Reading a Helical Minibinder Against UPF0234 protein EPN29_06925, One Mutation at a Time

The target is UPF0234 protein EPN29_06925, shown here as the chain used for modelling: MRSSTSPVAEYSFDVVSEFDPAELTNALDQARREVGTRYDFKDTATAYDQRDETIVIESASEDRAKAALQVLREKAARRQLSPKLFQAGEPKTVGKGRGQIEVQLNAGITDELARDLRKRIQNVTPKVQVRIQGDQLRVVGKDKDALQLVIKSLRDAEDIPVPLQFTNYR
The starting design is a 75-residue minibinder: DRFFDFLVNLFRRSFYRNLRYAAEENGIRLSPEEAEELFRRFMEQVRERGLRNWRDIRRLMRAFLQAFFEEARQQ

The two are predicted to dock like this:
Amino acid sequence: MRSSTSPVAEYSFDVVSEFDPAELTNALDQARREVGTRYDFKDTATAYDQRDETIVIESASEDRAKAALQVLREKAARRQLSPKLFQAGEPKTVGKGRGQIEVQLNAGITDELARDLRKRIQNVTPKVQVRIQGDQLRVVGKDKDALQLVIKSLRDAEDIPVPLQFTNYR
Amino acid sequence: DRFFDFLVNLFRRSFYRNLRYAAEENGIRLSPEEAEELFRRFMEQVRERGLRNWRDIRRLMRAFLQAFFEEARQQ
């Protein structure tokens, strides 16, 4: 069997959906400090509680919980966290009239998304091969311009529900 | 600690997807109990090494699974 390491250039990269967990923690800490000092959050007991793959925001009302979510979005953006990371559910009123928003952290590539991404990439160009490898995809091709076109197409797609990164260039 | 617990929750699904992929590649079937024990051991290594970012943890995950399945294939 011939080696795949022939001198003919083969290029590849991985498609992943990640975020820096420390940067999220830092953004949450900054948001907590801001709501702790801003007058419009005084006496609201506004809190961000990080649980599993969610962040639970609670405040004095649904309106104040929405404002607290916006503070978090702003801090995260300044730390280069994708806005796609935060999928907020509908605000709701919970015990004692308090407002609550559950925010799902959108990261990772599910099996369904992986199959959709492979199909999208195959529709962009026939010049690449796509392999699904656990929670990532590997894109391989001999034409570097075709690989760059794939990257651009995925970056420009607004309907992909998670942030994507392109790593491990070879 | 609270940050480590966050990492555990964050990486559970990623680990199980990568474990399933590797098990299929090697023709090995694992019980849910075996998979959970592997996840626990993996996250203990994350903690022992002080890893905090996704890329370092993913790199360890690949090495961890590769080593496990290489040993399992010898049996």
The structures and binding effects described here are all computed; plausible as they may be, none has been measured.

1. Q: What is the net effect on binding when the template, here the starting design, is altered to give the N9R, W54Y double mutant?
A: A net loss in predicted binding, so the template stays as it is. In the template, N9 on the binder's helix 1 hydrogen-bonds to the target's D52, and W54 on helix 3 lies against the target's E18, F19 and A107. The model gives no trustworthy placement for either new side chain, so the contacts cannot explain the loss, and the two mutations cannot be judged separately.

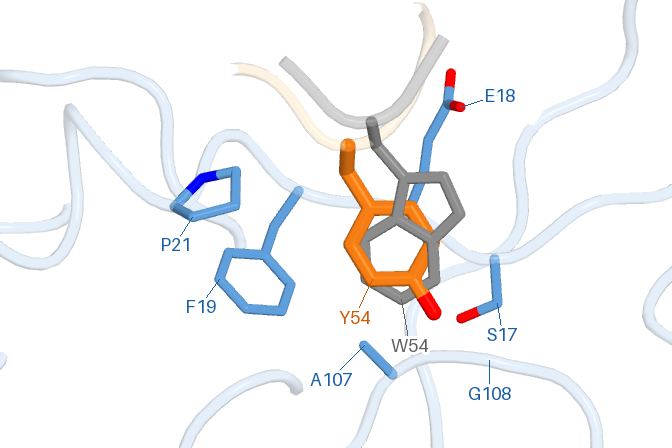
Close-up of W54Y, with the old side chain in gray, the new one in orange and the target's residues, including E18, F19 and A107, in blue. Dashes in these pictures mark polar contacts in a single prediction; the text counts only contacts that most of the models share.

2. Q: Is V8S, on helix 1 of the binder, bad news for binding?
A: No, it is predicted to be good news, and the S8 mutant becomes the template. Neither V8 nor S8 has a steady contact with the target, so the interface does not account for the gain. One possibility is that a small polar side chain suits a position away from the target better than a greasy one, but the contacts neither support nor exclude that.

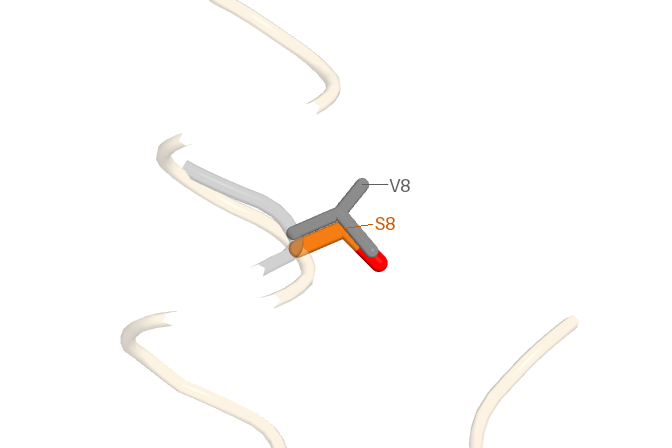
Close-up of V8S, where no target residue is close enough to be drawn.

3. Q: True or false: the W54Q mutant binds the target less tightly than the template does.
A: True, according to the prediction, and by a large margin; W54 stays. Q54 still touches the target's E18 and F19, reaches P21, and its side chain gains a hydrogen bond to the backbone of F19. What it loses is contact with A107 and the broad aromatic surface of tryptophan. The likely reason for the drop is that one polar bond does not repay that lost nonpolar surface beside F19.

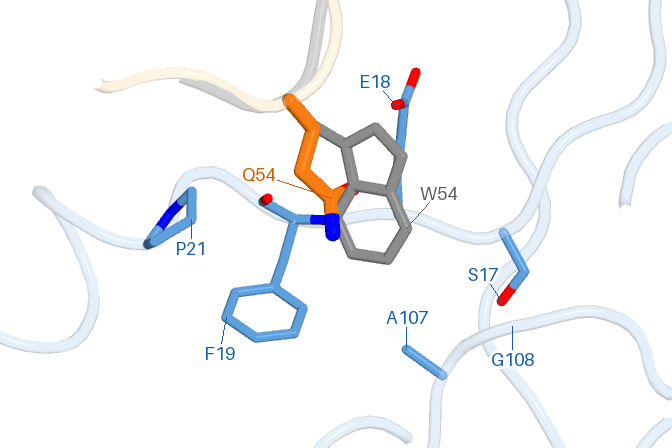
Close-up of W54Q beside the target's E18, F19, P21 and A107.

4. Q: Should I expect R17A, on helix 1 of the binder, to boost binding?
A: Yes, a boost is predicted, and A17 joins the template. R17 hydrogen-bonds to the backbone of the target's I109 and lies against T110 and G134. A17 gives up the hydrogen bond and T110, but sits against G134 and D135. A small side chain probably suits the close approach to G134, and the long arginine's contacts seem to have been worth little.

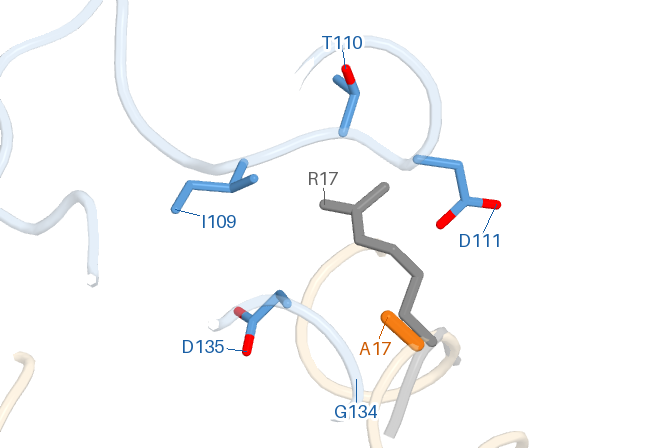
Close-up of R17A near the target's I109, T110, G134 and D135.

5. Q: If N18K were made on helix 1, would you call the result a stronger or weaker binder?
A: Weaker, by prediction, so N18 is kept. N18 hydrogen-bonds to the target's D135. K18 replaces that with a salt bridge to the same residue, which looks like an upgrade in isolation. However, the binder's R58, on helix 3, loses its own salt bridge with D135. The new lysine may simply be competing with R58 for one acidic partner.

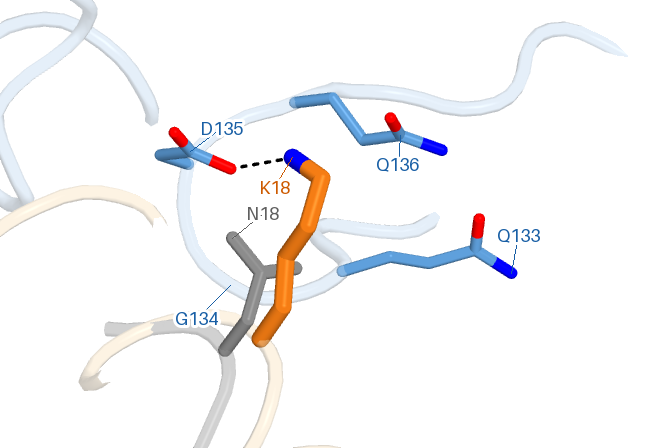
Close-up of N18K near the target's G134 and D135.

6. Q: What is the net effect on binding when the template is altered to give the N9H, Y21W double mutant?
A: A net gain in predicted binding, and both mutations enter the template. On helix 1, N9 gives up its hydrogen bond to the target's D52, while H9 lies against D52 and E53. Y21 loses a hydrogen bond to R131, while W21 keeps the contact with Q133 and G134. The binder's R62 also comes to rest on Q136. Larger aromatic surfaces may help here, but the pair was made together, so neither mutation can claim the gain.

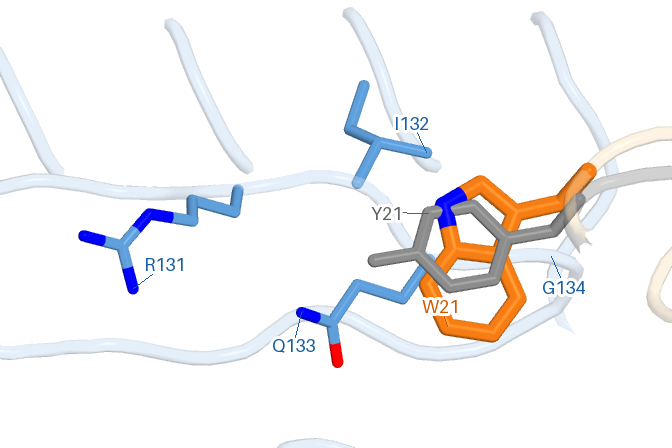
Close-up of Y21W near the target's R131, Q133 and G134.

7. Q: Is Q66E, on helix 3 of the binder, bad news for binding?
A: Neither good nor bad: predicted binding is about the same, and the template keeps Q66. Neither side chain has a steady contact with the target. That fits the flat result, since a new negative charge with no close partner has little to act on.

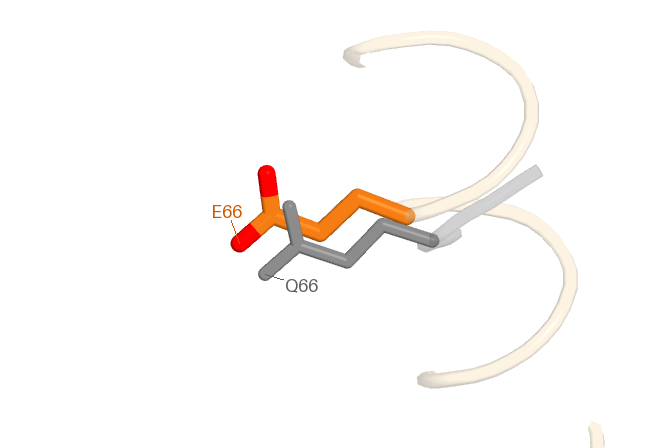
Close-up of Q66E, where no target residue is close enough to be drawn.

8. Q: True or false: the W21T mutant binds the target less tightly than the template does.
A: True, as far as the model can tell, so W21 remains. W21 covers the target's Q133 and G134. T21 instead makes a side-chain hydrogen bond to the backbone of G134, and the binder's R62 loses its contacts with Q136. Threonine is probably too small to replace the indole's surface, even with a hydrogen bond in exchange.

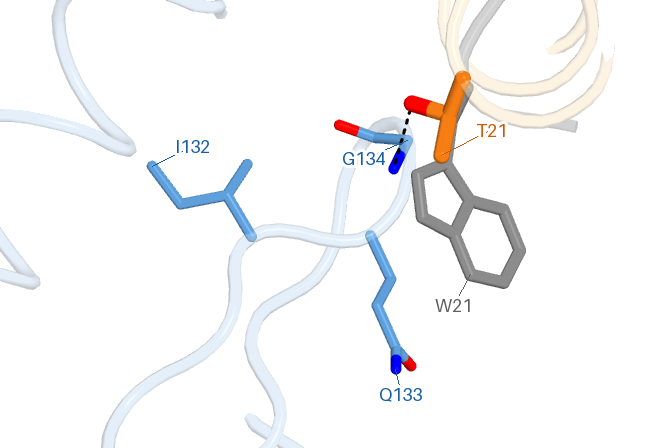
Close-up of W21T near the target's Q133 and G134.

9. Q: Should I expect R58N, on helix 3, to boost binding?
A: No, expect a decline, and a large one by prediction; R58 stays. R58 forms salt bridges with the target's E18 and D135, hydrogen-bonds to Q136 and lies against V16. N58 keeps only a hydrogen bond to E18. Asparagine is shorter and uncharged, so it likely cannot serve both acids. Contacts from the binder's L10 to E53 and R62 to Q136 also disappear.

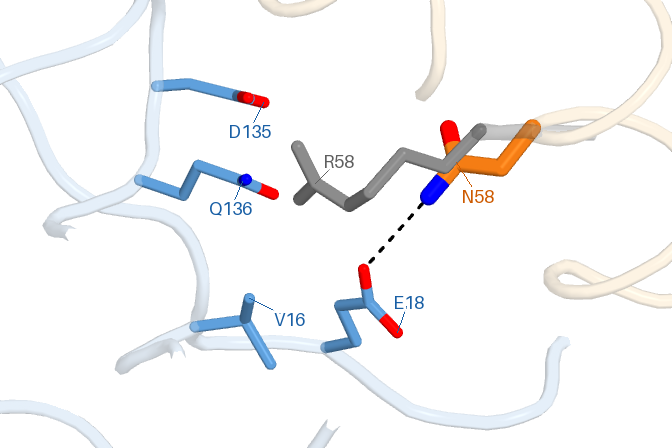
Close-up of R58N near the target's V16, E18, D135 and Q136.

10. Q: If A17G were made, would you call the result a stronger or weaker binder?
A: Weaker, the prediction says, and A17 stays in the template. A17 sits snugly against the target's G134, whereas G17, with no side chain beyond hydrogen, scarcely reaches it. R62 also loses its contacts with Q136. Together with R17A, this suggests that position 17 wants something small, but not nothing at all.

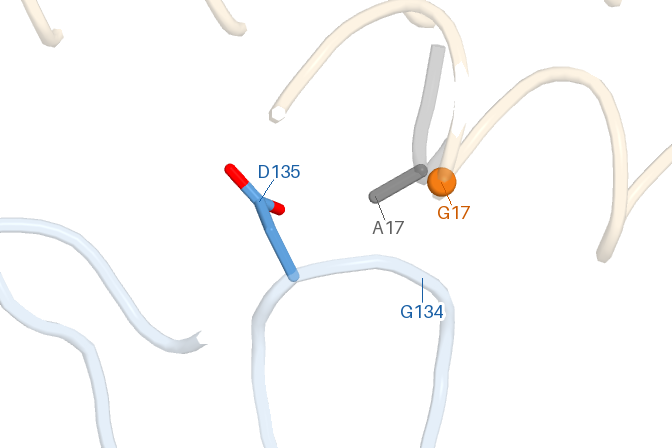
Close-up of A17G near the target's G134 and D135.

11. Q: What is the net effect on binding when the template is altered to give the W21L mutant?
A: A net loss in predicted binding, so W21 holds its place. L21 still touches the target's Q133 but not G134. Nearby, the binder's R13 trades its salt bridge with E53 for a hydrogen bond to the backbone of A107 and contact with T110, and R62 loses Q136. Leucine is nonpolar too, so the shortfall probably lies in its smaller, non-aromatic surface.

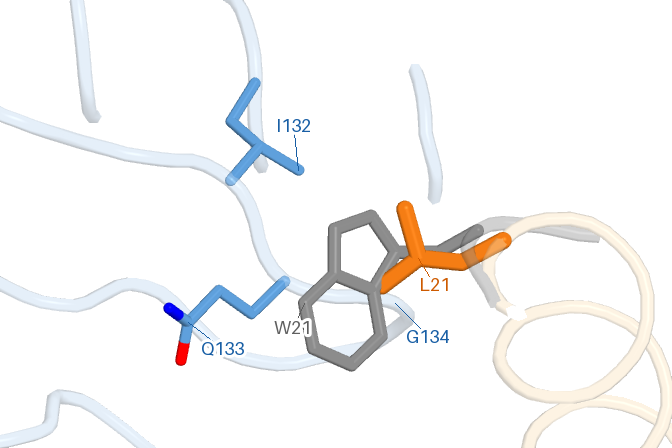
Close-up of W21L near the target's Q133 and G134.

12. Q: Is the N18D, R20D double mutant, altered twice on helix 1, bad news for binding?
A: Yes, very bad news by prediction, and the template is unchanged. N18 hydrogen-bonds to the target's D135, and R20 forms a salt bridge with D111. Neither new aspartate has a reliable modelled position. Putting negative charges where the partners are acidic would be expected to replace attraction with repulsion, though the shares of the two mutations cannot be separated.

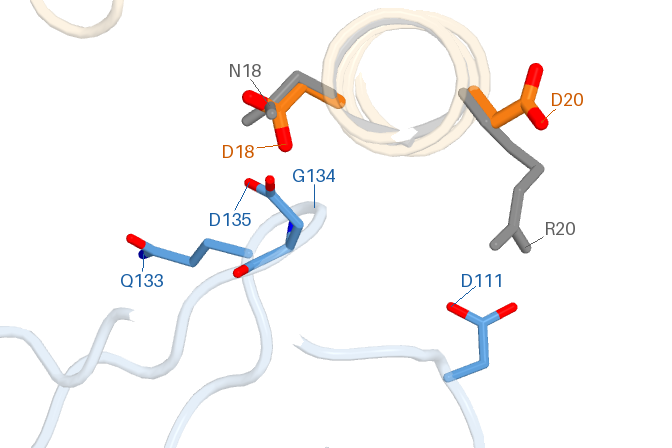
Close-up of N18D and R20D laid onto the earlier design's pose, near the target's D111 and D135.

13. Q: True or false: the L10F, N18Q double mutant binds the target less tightly than the template does.
A: True, and much less tightly in the prediction, so L10 and N18 stay. F10 keeps the target's F19 and P21 but loses E53. Q18 keeps its hydrogen bond to D135 and adds one to the backbone of Q133. Elsewhere, R62 loses Q136, while R13, A17 and W54 pick up new contacts. These mixed changes do not explain so large a drop, and the blame cannot be assigned to either mutation.

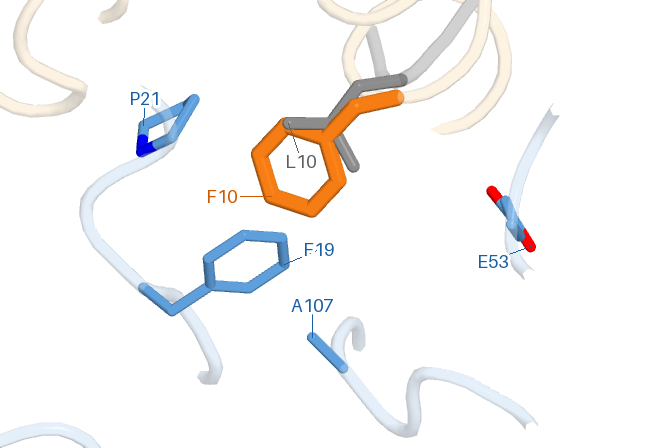
Close-up of L10F near the target's F19, P21 and E53.

14. Q: Should I expect R62M, on helix 3, to boost binding?
A: No, a decline is predicted, and R62 stays. R62 hydrogen-bonds to the target's Q136 and lies against it; M62 has no steady contact with the target. Methionine cannot form that side-chain hydrogen bond, which probably matters beside a polar glutamine. The binder's F6 and L10 also lose contact with Q50 and E53 respectively.

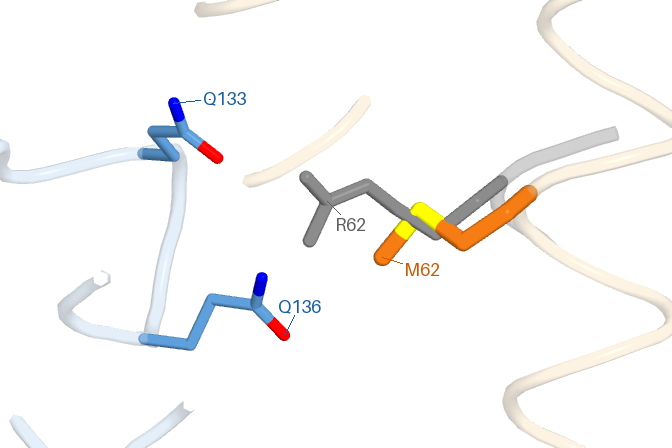
Close-up of R62M near the target's Q133 and Q136.

15. Q: If R58Y were made, would you call the result a stronger or weaker binder?
A: Weaker, and by a wide margin in the prediction; the template keeps R58. The arginine's links to the target's V16, E18, D135 and Q136 all go, and Y58 lies against Q80 in a different overall pose. Tyrosine has no positive charge to offer the two acids, which may be why the original arrangement is not held.

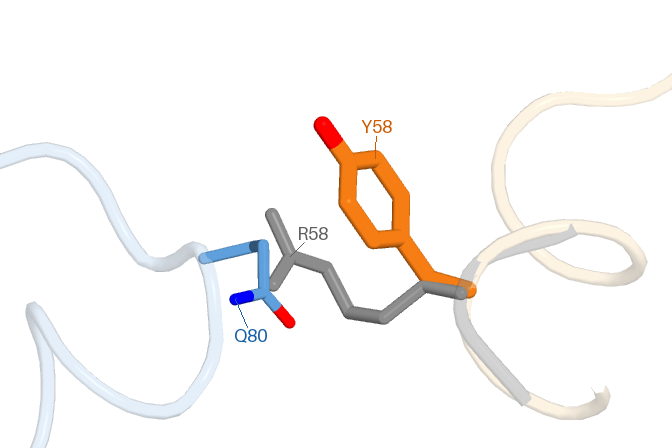
Close-up of R58Y, with the old binder laid onto the new pose, near the target's Q80.

The overall best is therefore the template carrying V8S, R17A, N9H and Y21W, predicted to bind far better than the starting design: DRFFDFLSHLFRRSFYANLRWAAEENGIRLSPEEAEELFRRFMEQVRERGLRNWRDIRRLMRAFLQAFFEEARQQ

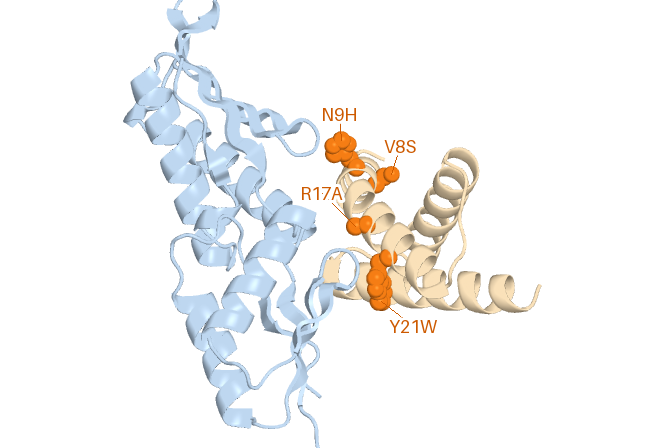
The whole final complex, with the target in pale blue, the binder in pale orange and the side chains that differ from the start as orange spheres.

What does this target want from a binder? The predictions favor a nonpolar face on helix 1, where F3, F6, L7 and L10 meet the target's P21 and F19 region, joined by W54 from helix 3. Keep tryptophan at 54: glutamine fares far worse, while tyrosine was tried only alongside N9R. Around the target's acids they favor positive charge, above all R58, which serves both E18 and D135; R13 and R20 pair with E53 and D111. At 18, asparagine remains the best choice tried, since lysine does worse and the aspartate and glutamine variants each came with a second mutation. Near G134, alanine suits 17 better than arginine or glycine, and tryptophan suits 21 better than threonine or leucine; its edge over tyrosine, like the value of H9, rests on a paired change. R62 is worth keeping for Q136. Avoid trading broad aromatic surface for a lone hydrogen bond, placing acids opposite D111 and D135, or adding a charge that competes with R58. The gain from V8S is a reminder that positions without target contacts can matter too, for reasons the interface does not show.